Researcher: The target is a CatB-related O-acetyltransferase from Chitinophagaceae.

Target sequence: MINLIRNHFTFRRLKKQFKNKNLSWLSFYDSETKIPDRCRIQRFVILRKAVVGDYSYIGYNTNIYHAEIGKFCSISKDISIGLPSHPSKFISTSPIFVNRINGTGYTWTGEDVFVSIPKKVRIENDVWIGMKSTIMGGVTIGNGAIIAAHSVVTRDVPAYAVVAGVPARIIKYRFSEAIIDALQQSQWWKLPDEYLKDKVGLFQQELTDDNIGSIVENLNIK

Starting minibinder: MFTDEQLDFLEQAFEERMIEVLEKHPGEEKEDEIISIQNRAKIALRRGDRSAFDSAFEDLEKLL

Modeller: All structures and outcomes here are computed, not measured in an experiment.

Researcher: The first mutant is E15S+E31A+R46K. Binder E15 touches target F11 and W25 and pairs with K15, E31 pairs with target R12, and R46 rests on target F44. What happens?

Modeller: It is predicted to stabilize the complex and becomes the parent sequence. Both salt bridges go, but S15 meets target F18, A31 meets F11, and K46 keeps F44. Binder E28 and D32 gain hydrogen bonds to target H8 and N7. Smaller side chains may let the helices settle against the aromatic rings.

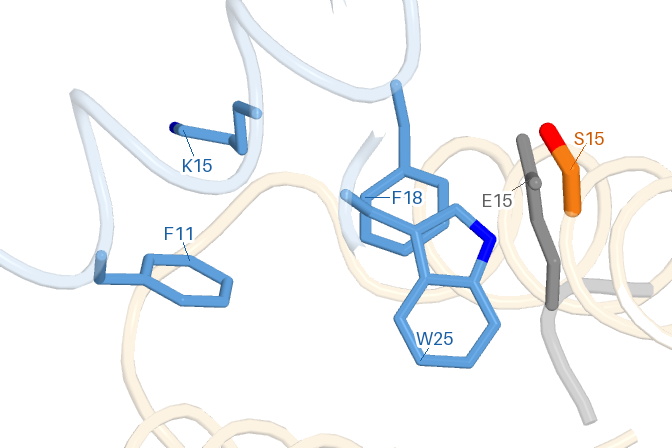
E15S with target F11, K15, F18 and W25, with the old side chain gray, the new one orange and target residues blue. Each close-up shows one of several predicted models, with close polar atoms joined by dashes; the text goes by what most predictions agree on, which may be fewer bonds.

Researcher: What about M18L+L22F+Q38F? Binder M18 touches target F18, and L22 touches F11, L14, K15 and F18. Q38 lies against target L14, F18 and W25, hydrogen-bonding to W25's backbone.

Modeller: The predicted effect is negative. The new residues keep the same neighbors, but phenylalanine cannot make Q38's hydrogen bond. Despite new bonds elsewhere, binder F14, I34 and A41 lose packing, which suggests crowding.

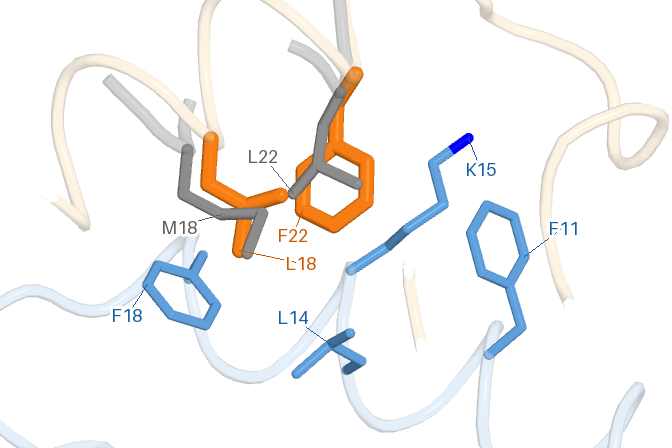
L22F and M18L with target F11, L14, K15 and F18.

Researcher: And Q12E+A31E? Binder Q12 grazes target K21, and A31 sits against target F11.

Modeller: This is expected to be a weaker binder. E12 and E31 form salt bridges with target K21 and R12, but binder positions 28 and 31 leave F11, and I34 leaves L14. Exposed charge pairs probably do not repay that lost packing.

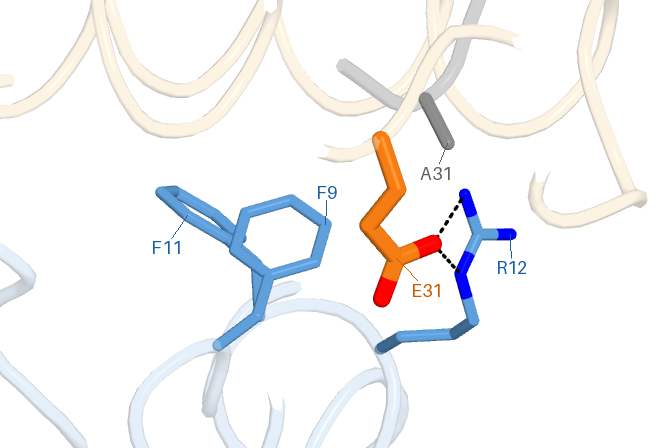
A31E with target F9, F11 and R12.

Researcher: Take E11K+I35V. Binder E11 hydrogen-bonds to target S24 and W25's backbone, touches W25 and L26, and pairs with R43. I35 contacts target T10 and F11.

Modeller: The pair is predicted to destabilize the complex. V35 keeps its contacts, while K11 retains only the packing. Losing the polar bonds and bringing a positive charge near target R43 is the likelier cause.

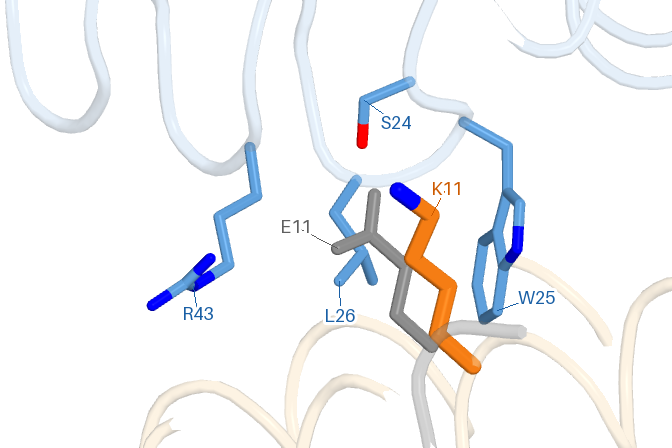
E11K with target S24, W25, L26 and R43.

Researcher: How does D4L+L7A+E11Y fare? On the binder's first helix, D4 and E11 pair with target R43, while L7 lies against R43 and F44.

Modeller: The predicted effect is strongly negative, and the binder has no reliable placement. Removing acids and trimming the leucine probably undoes the hold on R43.

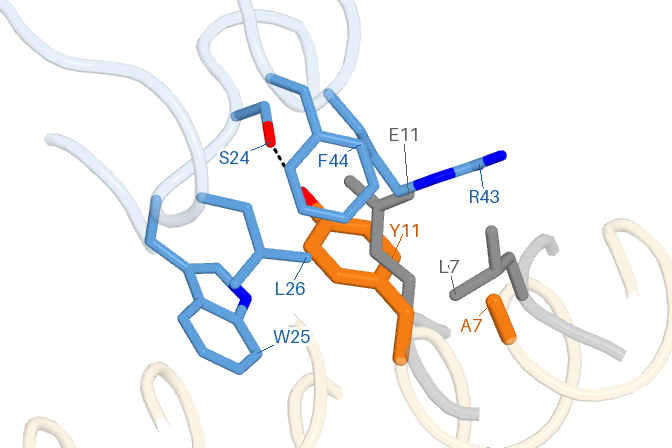
E11Y and L7A with target S24, W25, L26, R43 and F44.

Researcher: Consider E11F+Q38Y+L45V. Binder E11 and Q38 both hydrogen-bond to target W25's backbone, and L45 covers W25 and L26.

Modeller: A much weaker binder is expected, with no dependable binding mode. Bulky rings may be poor substitutes for polar groups that satisfy this loop's backbone, and valine has less reach than leucine.

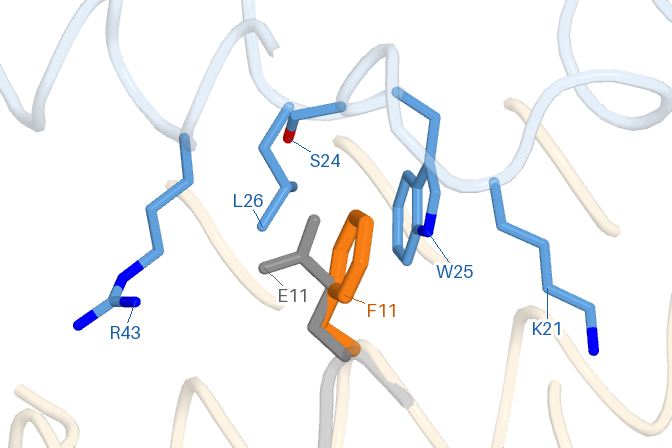
E11F with target K21, S24, W25, L26 and R43.

Researcher: What of L22M+A31E? Binder L22 nestles among target F11, L14, K15 and F18, and A31 touches F11.

Modeller: These are predicted to destabilize the complex. The binder shifts, M22 only brushes target K15, and E31 pairs with target R6. Binder F14 and S15 also leave target F18. Again, a salt bridge seems a poor trade for nonpolar contact.

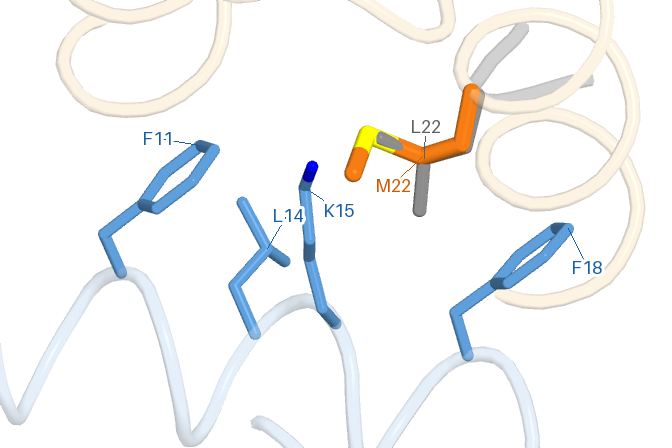
L22M with target F11, L14, K15 and F18.

Researcher: And I19N+K42A? Binder I19 hardly reaches target F18. K42 lies against target W25 and L26 and hydrogen-bonds to W25's backbone.

Modeller: The predicted effect is positive, making this the parent sequence. N19 contacts target F18 and hydrogen-bonds to its backbone, while A42 only skims W25 and L26. The new bond may outweigh the lost one, or shedding a flexible lysine may help.

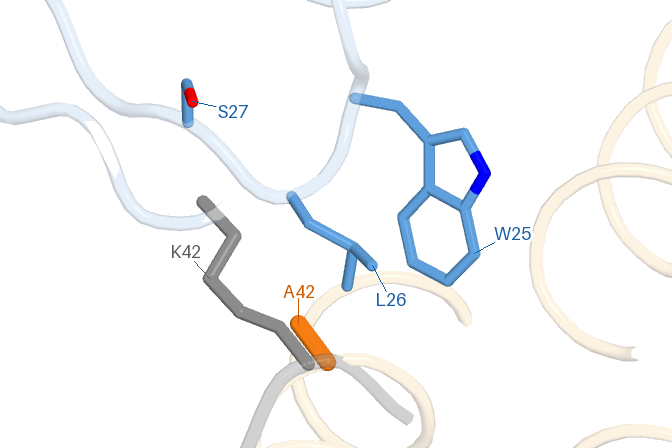
K42A with target W25, L26 and S27.

Researcher: Next is E28M+I34F. Binder loop residue E28 touches target H8 and F11, hydrogen-bonding to H8. I34 contacts target F11 and L14.

Modeller: This is predicted to destabilize the complex greatly. The binder moves, M28 finds no lasting partner, and F34 lands on target F18, which binder F14 and S15 leave. The ring may be too large for isoleucine's place, and the loop also loses its polar contact.

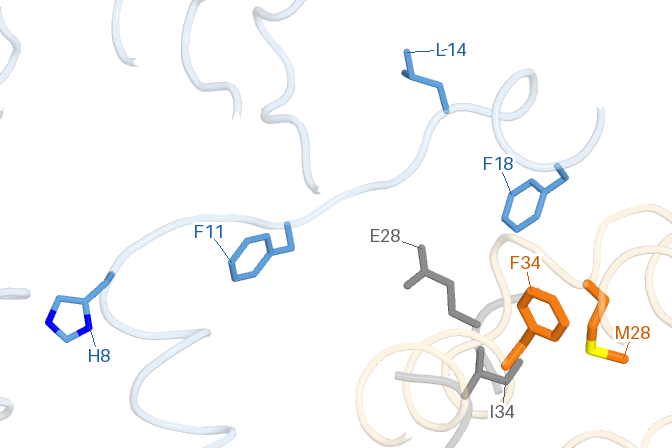
I34F and E28M with target H8, F11, L14 and F18.

Researcher: What does F14L+A42Q do? Binder F14 lies against target F18 and W25, and A42 skims W25 and L26.

Modeller: It is expected to be a far weaker binder, and its placement is uncertain. Leucine may not replace the ring's broad contact with the target's aromatics. Size alone is an unlikely problem at 42, which previously held lysine.

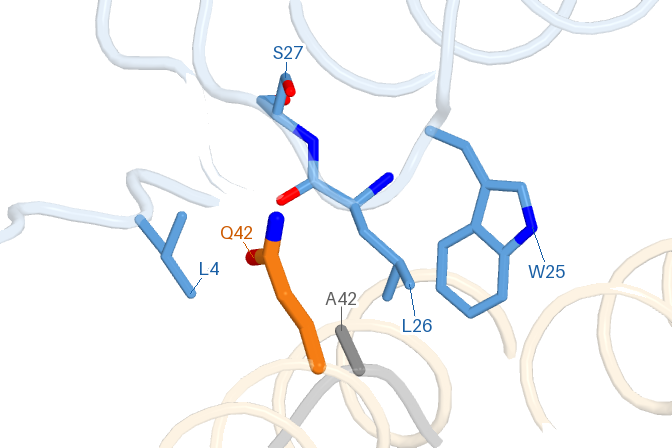
A42Q with target L4, W25, L26 and S27.

Researcher: How about A31S+L45Y? Binder A31 touches target F11, and L45 covers target W25 and L26.

Modeller: The predicted effect is sharply negative, with no convincing arrangement of the complex. Both mutations add hydroxyls at nonpolar contacts, and tyrosine adds bulk, so either could be responsible.

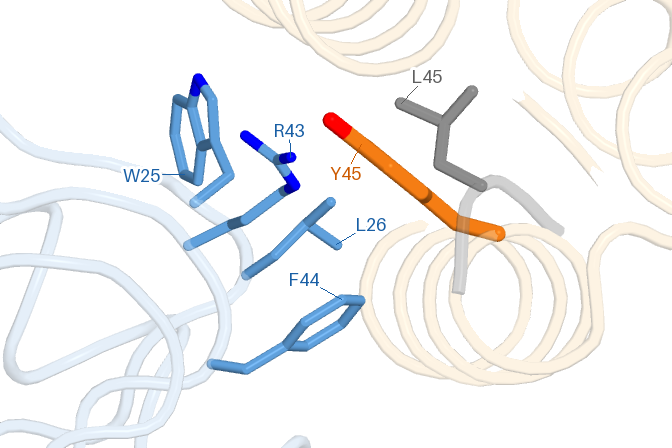
L45Y with target W25, L26, R43 and F44.

Researcher: And E11I+I34E? Binder E11 bonds to target S24, W25 and R43, while I34 rests on target F11 and L14.

Modeller: They are predicted to destabilize the complex severely, leaving no trustworthy fit. The likely reason is a mismatch at both sites, with a hydrocarbon facing polar partners and a charge facing a hydrophobic patch.

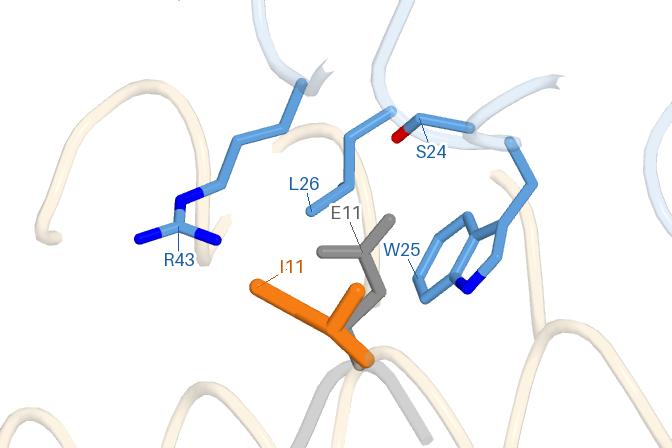
E11I, laid onto the parent's pose, with target S24, W25, L26 and R43.

Researcher: Take E28D+F53Y. Binder E28 touches target F11 and hydrogen-bonds to H8. F53, on the third helix, has no consistent target contact.

Modeller: A stronger binder is expected, and this becomes the parent sequence. D28 keeps F11 but loses H8, and Y53 also makes no regular contact. The contacts do not explain the gain.

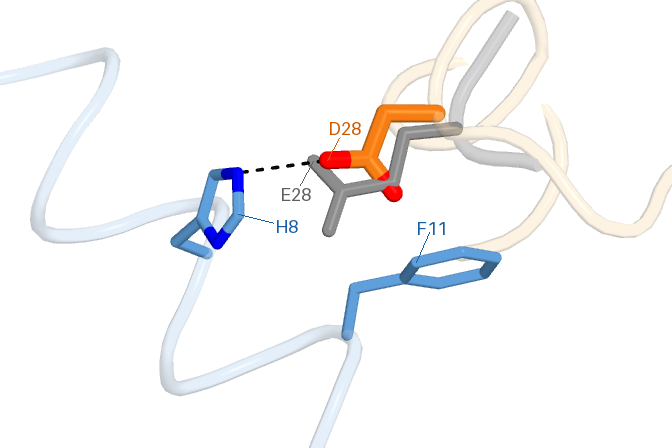
E28D with target H8 and F11.

Researcher: What about D8E+E11Y+A31I? Binder D8 and E11 pair with target R43, E11 also bonds to S24 and W25, and A31 touches target F11.

Modeller: The predicted effect is very negative, and no binding mode is reliable. D8E preserves the charge, so suspicion falls more on losing E11's bonds or crowding position 31.

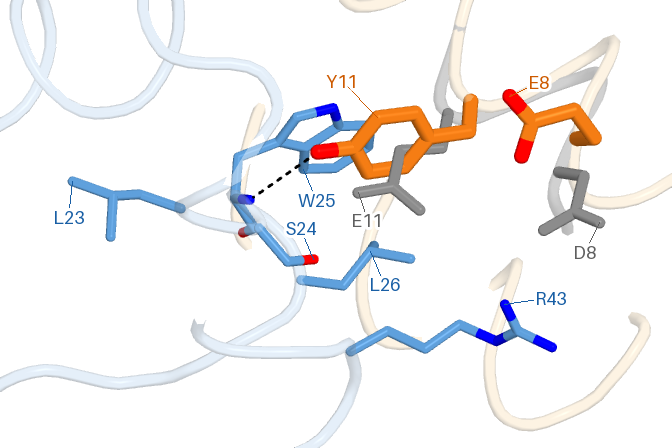
E11Y and D8E with target L23, S24, W25, L26 and R43.

Researcher: And F14V+I34K+A42D? Binder F14 contacts target F18 and W25, I34 contacts F11 and L14, and A42 skims W25 and L26.

Modeller: This is expected to be a much weaker binder, without a well-defined position. Removing the ring and placing charges beside hydrophobic residues probably spoils the packing.

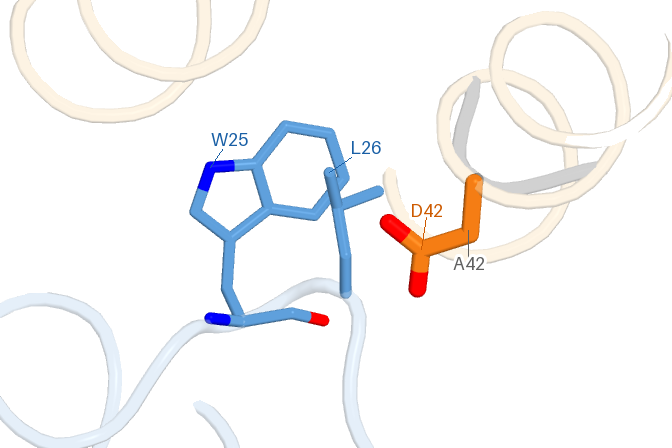
A42D, laid onto the parent's pose, with target W25 and L26.

Researcher: Which design comes out best?

Modeller: The one carrying E15S+I19N+E28D+E31A+K42A+R46K+F53Y. It is expected to be a much stronger binder than the starting design, and its interface is modelled with confidence.

Final sequence: MFTDEQLDFLEQAFSERMNEVLEKHPGDEKADEIISIQNRAAIALKRGDRSAYDSAFEDLEKLL

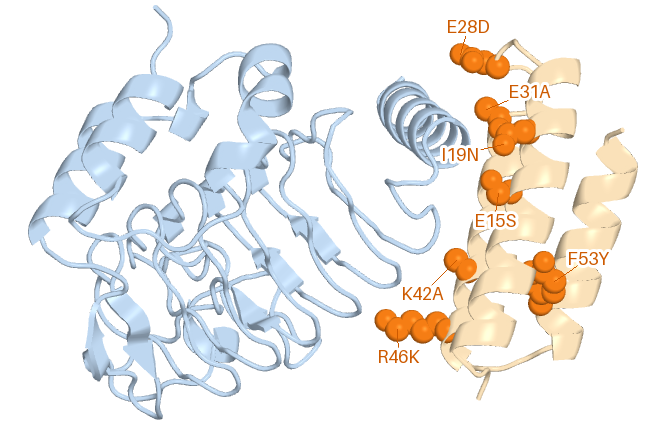
The whole final complex, with the target pale blue, the binder pale orange and side chains that differ from the start as orange spheres.

Researcher: What does this target want from a binder?

Modeller: Mutations always come in groups here, so individual preferences are inferences. The predictions favor acids at binder positions 4, 8 and 11 around target R43. E11 stands out because it also bonds to S24 and W25, and every mutant replacing it fares worse.

They also favor close nonpolar packing on target F11, L14, F18, W25, L26 and F44. The binder supplies an aromatic ring at 14 and aliphatic chains at L7, M18, L22, I34, I35 and L45. Small residues suit binder positions 15, 31 and 42, while the amides of N19 and Q38 can bond to exposed target backbone.

The predictions argue against charge at binder position 34, larger rings at 22, 34, 38 or 45, shrinking F14, and giving up contact with target F11 for a peripheral salt bridge.